The starting design is a 63-residue minibinder directed against a vascular plant L-dopachrome isomerase.

Target sequence: MPILTISTNTSVDSSTSFYILQEATAAVARVLGKPESSMMVLLNDRVPILFGGSREAAAYGELVSIGAIAPDSNRKVSKALAGILESRLSVPPSRFYIKFYDVKGSNVGYNGSTY

Starting design: PLTKQERFSLKFLRMMKEIAEEDRRERERRRESGEASEDDEEAAAADYVYIFFNGGWIYVVFN

The predicted pose of the binder on its target:
């Protein structure tokens, strides 16, 4: 159960958003060792962002997972997502933040219950 | 000729291959140090990478 949210101040057309959603899913699932069938990825575009006083292309991500949040996996996810966003959206890696949350299954609701 | 999106997809697949190769090298290091486990053997057998081929997505077993 990983949930990834990405917000960017760039505009993303439907074709590009689908590629990003698919590639982010594959990369995170592979690095965390989680099935793609349990992943959710959200992409918000045209979100106002000021980073370092600049409105240039930027992005912010949050990854929530029941386990698999650790220094090595976090580094790999950060690198993979930065690459995807640079390729698809021209967001420089230096303007991409991502935060990682390791959560208990009891704090994740799904299908009318918790994990 | 490849479209812009197909070129980006190939770049992504190369990145995924590198991730899988790094995982394999990490498993090999653990094995040489005597720290290998049954989980490492299971992961090696299921080591997959995605590849874009002929306008469609496929995956390749990478052992």
């Amino acid at each position: 159960m990983p949930i990834l949210t990405i917000s960017t101040n760039t505009s993303v057309d439907s074709s590009t958003s689908f590629y990003i959603l698919q590639e982010a899913t594959a990369a995170v699932a592979r690095v965390l060792g989680k099935p793609e069938s349990s992943m959710m990825v959200l992409l918000n575009d045209r979100v106002p962002i000021l980073f370092g006083g600049s409105r240039e292309a930027a992005a912010y991500g949050e990854l929530v997972s029941i386990g698999a949040i650790a220094p090595d996996s976090n580094r790999k996810v950060s690198k993979a997502l930065a690459g995807i966003l640079e390729s698809r959206l021209s967001v420089p890696p230096s303007r991409f933040y991502i935060k990682f949350y390791d959560v208990k299954g009891s704090n994740v609701g799904y299908n009318g219950s918790t994990y | 000729p490849l479209t812009k999106q197909e070129r980006f997809s190939l770049k992504f697949l190369r990145m995924m291959k590198e991730i899988a190769e790094e995982d394999r090298r990490e498993r090999e290091r653990r094995r040489e140090s005597g720290e290998a486990s049954e989980d490492d053997e299971e992961a090696a057998a299921a080591d997959y990478v995605y590849i874009f081929f002929n306008g469609g997505w496929i995956y390749v077993v990478f052992n």

The binder's first helix lies across a largely helical target surface. Binder F12 sits among target E23, A26, A27 and I84, while binder E22, D23, E26 and D47 form salt bridges with a basic patch comprising target R30, R75 and K76. All structures and binding outcomes described here are computed, not measured.

## Position 9

The first variant changes S to W at position 9, where the serine hydrogen-bonds to target R88. In this variant, predicted recognition of the target is poorer, and the starting design is kept. No reliable pose emerges, but the lost hydroxyl or the added bulk may be responsible.

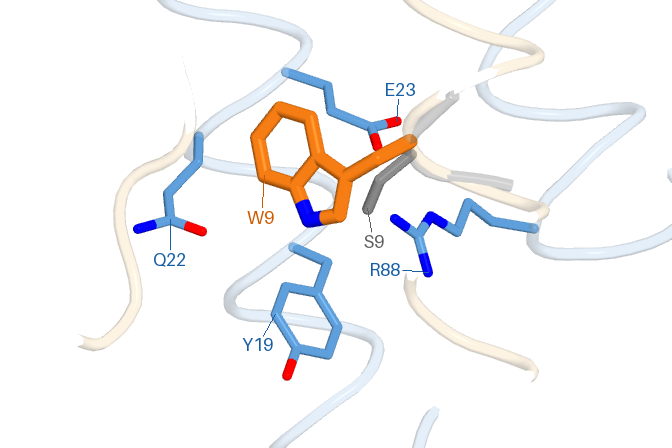
S to W at position 9 near target Y19, Q22, E23 and R88, with the old side chain gray, the new one orange and target residues blue. The close-ups each come from a single predicted structure, whose polar contacts are dashed; the text goes by what most predictions agree on, which may be fewer bonds.

## Position 16

M to I at position 16 replaces a side chain resting against target A27 and R30. Due to this replacement, the modelled interaction is undermined, and M16 stays. The pose is uncertain; branched isoleucine may lack methionine's reach and flexibility.

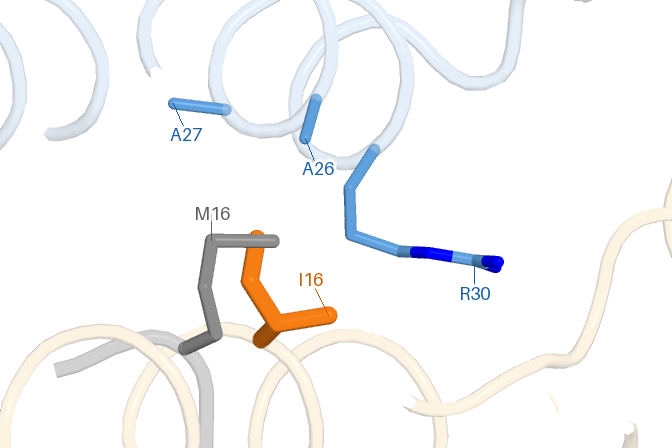
M to I at position 16, with target A26, A27 and R30.

## Positions 12 and 26

F to L at position 12 removes the ring beside target E23, A26, A27 and I84, and E to D at position 26 shortens the partner of target K76. Introduced together, they are a predicted setback for binding and are dropped. Without a dependable pose, neither shortening can be singled out.

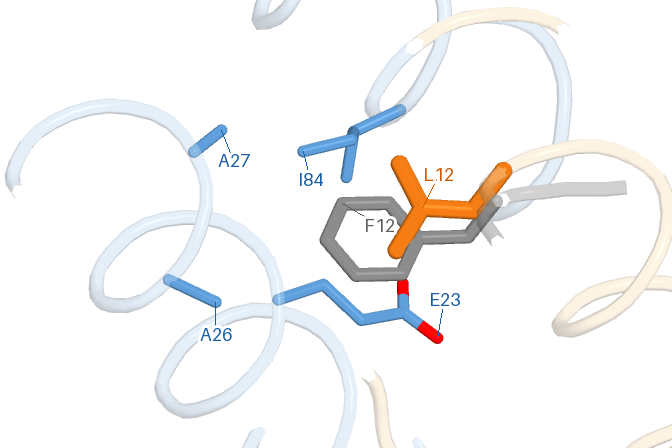
F to L at position 12, with target E23, A26, A27 and I84.

## Position 8

F to L at position 8 replaces a ring touching target S87 and R88. Predicted recognition is better, and this variant becomes the best design so far. L8 keeps contact with R88, although binder E22 loses its bridge to target R75. A smaller aliphatic group may fit more easily here.

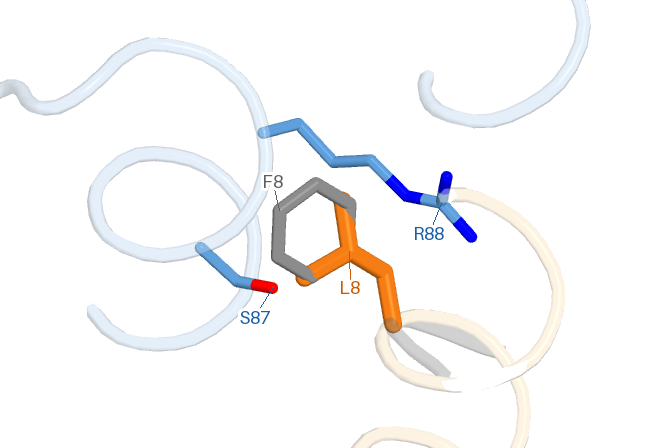
F to L at position 8, with target S87 and R88.

## Positions 9 and 19

S to K at position 9 removes the hydroxyl bonded to target R88, and I to Y at position 19 enlarges a residue touching target V31. The modelled interaction is severely undermined, and both are discarded. The binder cannot be placed reliably; repulsion from R88 and crowding by tyrosine are both plausible.

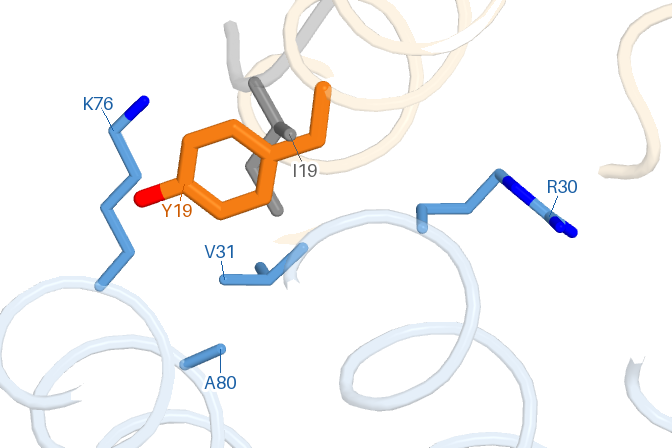
I to Y at position 19, with target R30, V31, K76 and A80.

## Positions 8 and 22

L to I at position 8, against target R88, accompanies E to Q at position 22, which only grazes target K76. The pair is a roughly neutral change for predicted binding and is not adopted. I8 touches target S87 and R88, and Q22 remains peripheral, suggesting that both substitutes are tolerated.

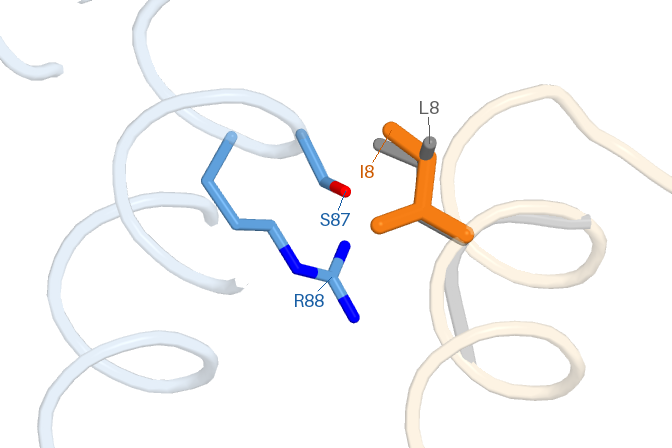
L to I at position 8, with target S87 and R88.

## Positions 5 and 45

Q to D at position 5 alters a residue that touches target Y19 and hydrogen-bonds to target R88. A to L at position 45 lies outside the interface. Predicted recognition is better, and both enter the best design so far.

D5 stays against Y19 and forms a salt bridge with R88, while L45 remains unengaged. Along the helix, binder K11 reaches target S87, binder E18 pairs with target K79, and binder I19 leaves target V31. Charge pairing with R88 is a likely contributor, though it is not tested alone.

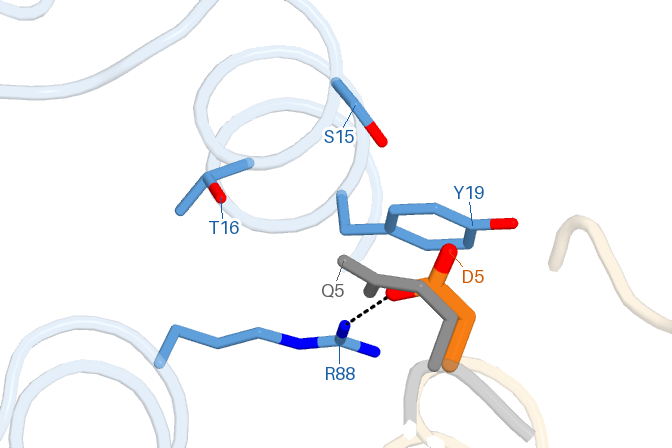
Q to D at position 5, with target S15, T16, Y19 and R88.

## Positions 51 and 52

I to V at position 51 trims a residue that brushes target Q22 and A26. F to W at position 52 enlarges a ring against target F18, Y19 and Q22. The modelled interaction is reinforced, and both are carried forward. The partners are unchanged, including a backbone hydrogen bond from position 52 to Q22. The broader indole may cover this patch better, but V51 could also contribute.

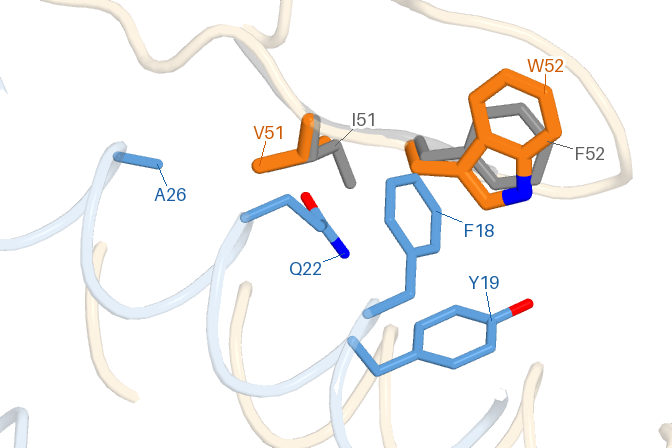
F to W at position 52 and I to V at position 51, with target F18, Y19, Q22 and A26.

## Positions 40 and 59

D to N at position 40 and Y to K at position 59 involve residues with no lasting target contact. Together they are a large predicted setback and are rejected. Neither new residue engages the target, yet binder W52 loses its backbone bond and packing with target Q22, hinting at an indirect effect on the strands.

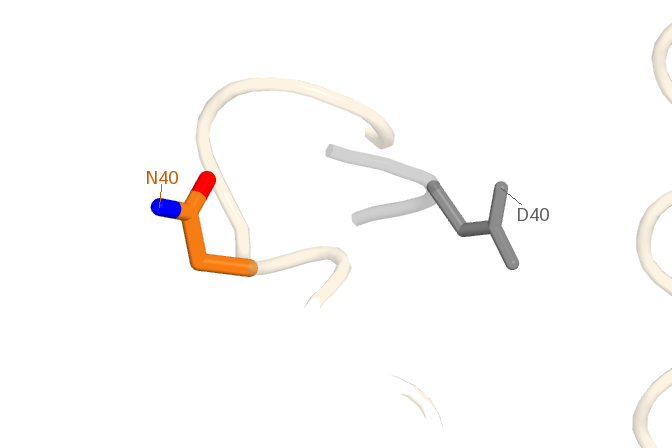
D to N at position 40, with the old binder overlaid on the new pose and no target residue close enough to draw.

## Position 50

Y to E at position 50 replaces a ring now resting against target E36. Predicted recognition is poorer, so Y50 is retained. The glutamate lies close to E36, probably exchanging useful packing for charge repulsion.

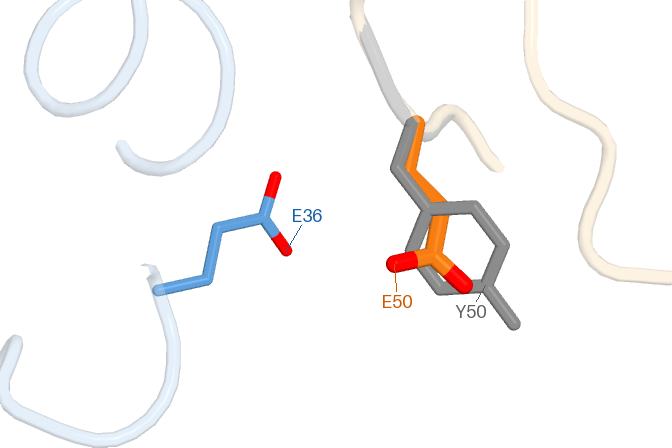
Y to E at position 50, with target E36.

## Positions 12 and 48

F to Y at position 12 adds a hydroxyl among target E23, A26, A27 and I84, while Y to W at position 48 enlarges a residue skimming target R30. The modelled interaction is strongly undermined, and neither is kept.

Y12 hydrogen-bonds to the backbone of E23 and A27 but no longer packs against the alanines. W48 stays marginal, and binder W52 loses its backbone bond. The hydroxyl may disturb a snug nonpolar fit, although its effect is not isolated.

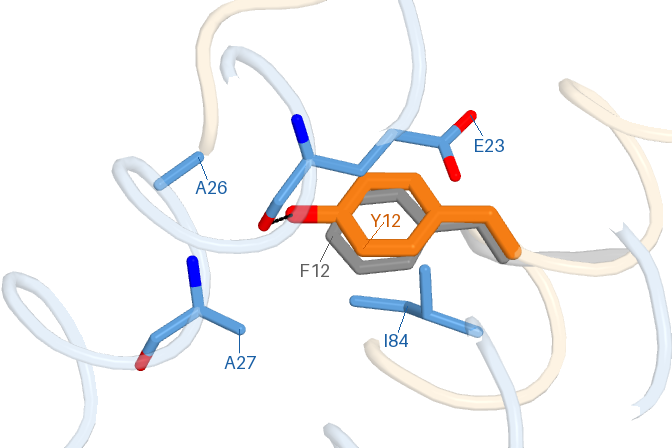
F to Y at position 12, with target E23, A26, A27 and I84.

## Positions 52 and 53

W to L at position 52 removes the ring against target F18, Y19 and Q22, and F to L at position 53 alters a noncontacting neighbor. The pair is a major predicted setback and is discarded. Neither leucine holds the target, and binder E18 and E26 lose bridges to target K79 and R75, respectively. Leucine may be too small for the patch, or the strand may need its aromatic support.

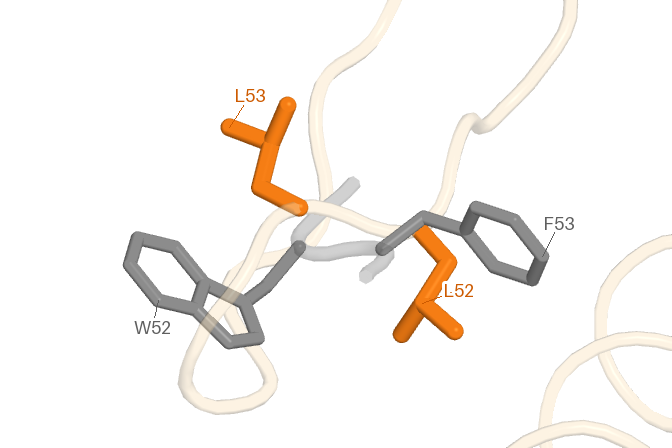
W to L at position 52 and F to L at position 53, with the old binder overlaid on the new pose and no target residue within drawing range.

## Positions 18 and 23

E to W at position 18 replaces the partner of target K79, and D to E at position 23 lengthens the partner of target R30 and K76. Predicted recognition is much poorer, and both are dropped. W18 lies against K76 and K79, binder E23 bridges only to R30, and binder E26 loses target R75. The basic patch appears to favor well-placed acids over added bulk.

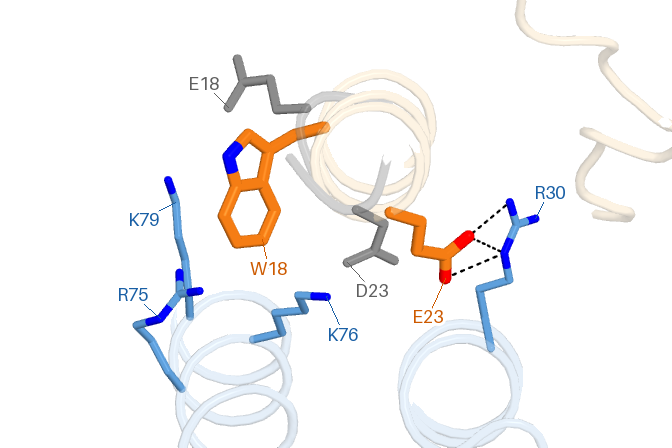
E to W at position 18 and D to E at position 23, with target R30, R75, K76 and K79.

## Position 19

I to M at position 19 changes a residue now lying against target K76 and K79. The modelled interaction is essentially undisturbed, and I19 stays. M19 touches only K76, and binder E18 loses its bridge to K79, apparently at little net cost.

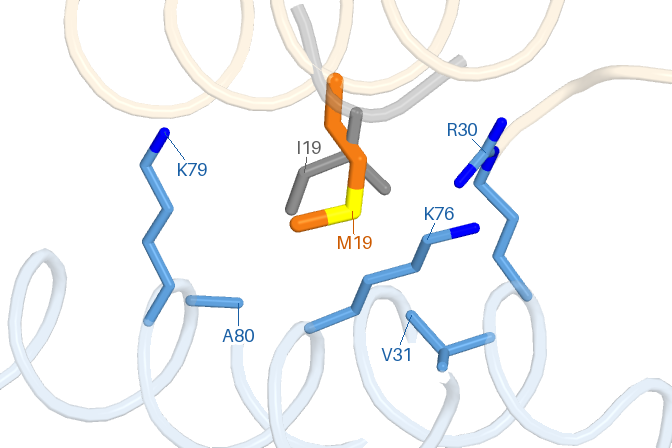
I to M at position 19, with target R30, V31, K76, K79 and A80.

## Positions 48 and 49

Y to Q at position 48 and V to H at position 49 alter residues that respectively graze and rest against target R30. They are a large predicted setback and are not kept. Q48 disengages, H49 scarcely reaches R30, and binder E18 and E22 lose their salt bridges. These more polar side chains may support the strand's placement less well.

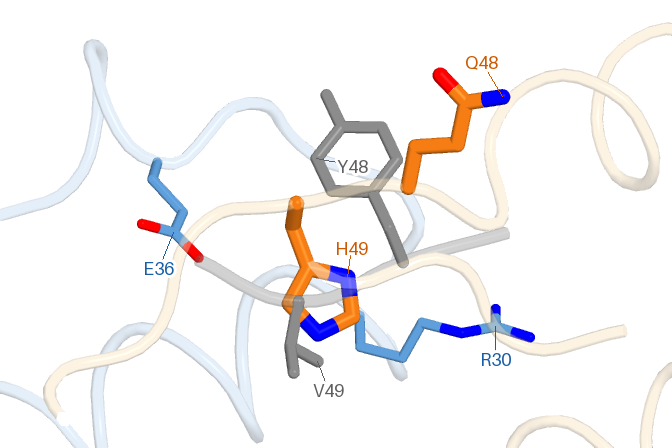
Y to Q at position 48 and V to H at position 49 near target R30 and E36, with the old binder overlaid on the new pose.

## Positions 19 and 50

I to L at position 19, beside target K76 and K79, is combined with Y to E at position 50, beside target E36. Predicted recognition is far poorer, and both are rejected. L19 retains only K76, while binder E18 loses target K79 and binder V49 loses target R30. E50 again faces a like charge, but its milder effect alone suggests that leucine adds to the penalty.

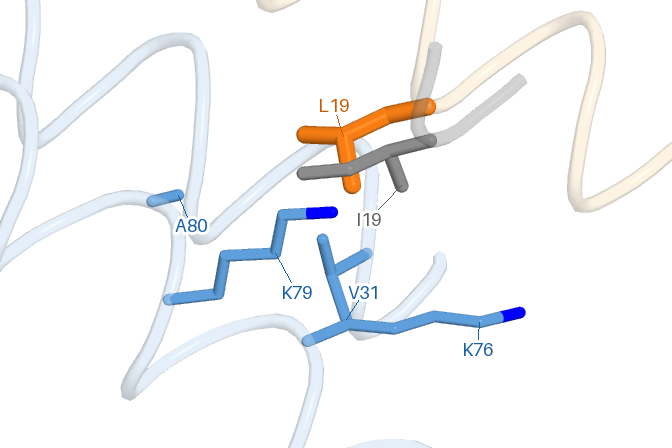
I to L at position 19, with target V31, K76, K79 and A80.

## Positions 8 and 57

L to Y at position 8 places a ring by target S87 and R88, and W to Y at position 57 shrinks one touching target F18 and Q22. The modelled interaction is greatly undermined, and neither is adopted. Y8 keeps its partners, whereas Y57 retains Q22, leaves F18 and hydrogen-bonds to target E23. Lost coverage of F18 or renewed bulk at position 8 could be responsible.

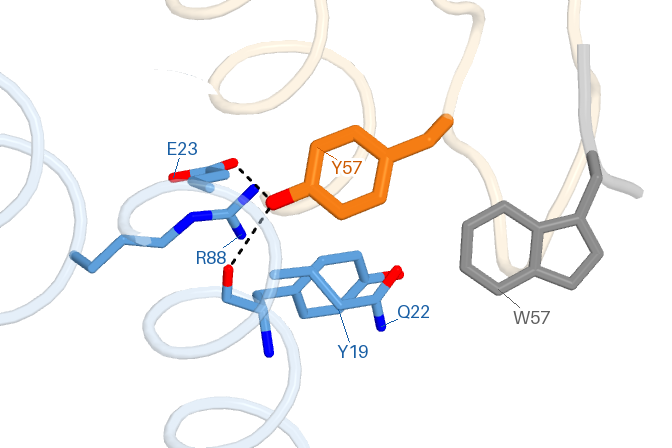
W to Y at position 57 near target Y19, Q22, E23 and R88, with the old binder overlaid on the new pose.

## Position 19 alone

I to L at position 19, against target K76 and K79, is now made by itself. It is a large setback for predicted binding, and I19 remains. L19 touches only K76, and the contacts of binder E18 with K79 and binder V49 with target R30 disappear. Methionine also loses the K79 contacts without a clear penalty, so these cannot explain the result; leucine's branching may fit poorly.

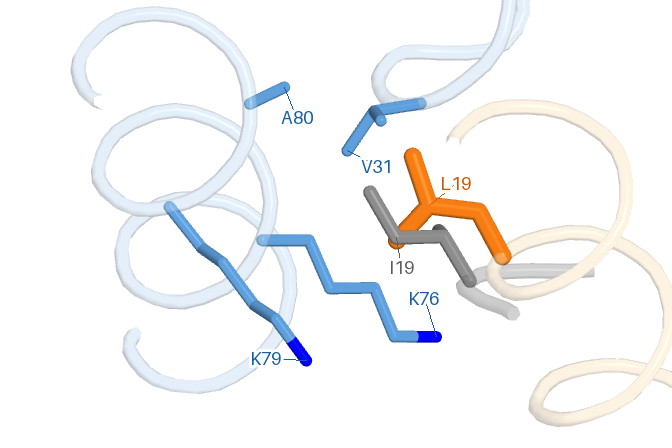
I to L at position 19, with target V31, K76, K79 and A80.

## The resulting design and the target's preferences

The best design overall carries Q to D at position 5, F to L at 8, A to L at 45, I to V at 51 and F to W at 52. Its predicted binding is far better than that of the starting design, and its interface is modelled with confidence.

Final design: PLTKDERLSLKFLRMMKEIAEEDRRERERRRESGEASEDDEEAALADYVYVWFNGGWIYVVFN

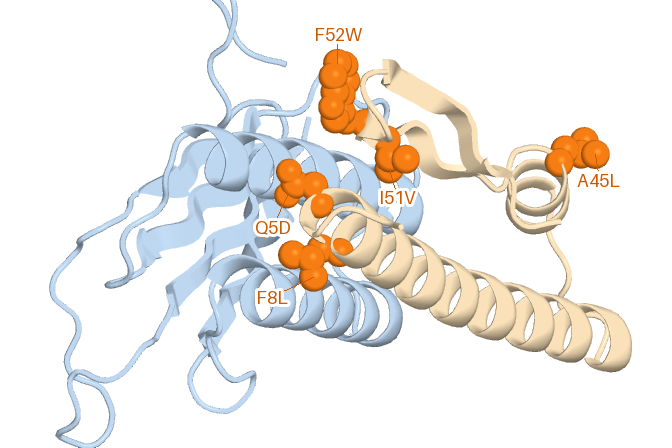
The final complex, with the target pale blue, the binder pale orange and side chains that differ from the start as orange spheres.

The predictions favor a helix with a nonpolar center and acidic flanks. In the center, binder F12 and M16 cover the surface around target A27, and position 19 suits isoleucine or methionine. Near target R88, the preferred binder residues are D5, a small hydrogen-bonding S9 and an aliphatic side chain at position 8. Binder acids at 18, 22, 23, 26 and 47 complement target R30, R75, K76 and K79, although not every bridge appears essential. On the strands, binder W52 and W57 cover target F18 and Q22, with V49 against target R30 and Y50 against target E36.

Single replacements argue against tryptophan at binder position 9, isoleucine at 16, leucine at 19 and glutamate at 50. Paired replacements suggest, less directly, preserving F12, the large strand aromatics and even noncontacting residues such as binder D40 and Y59.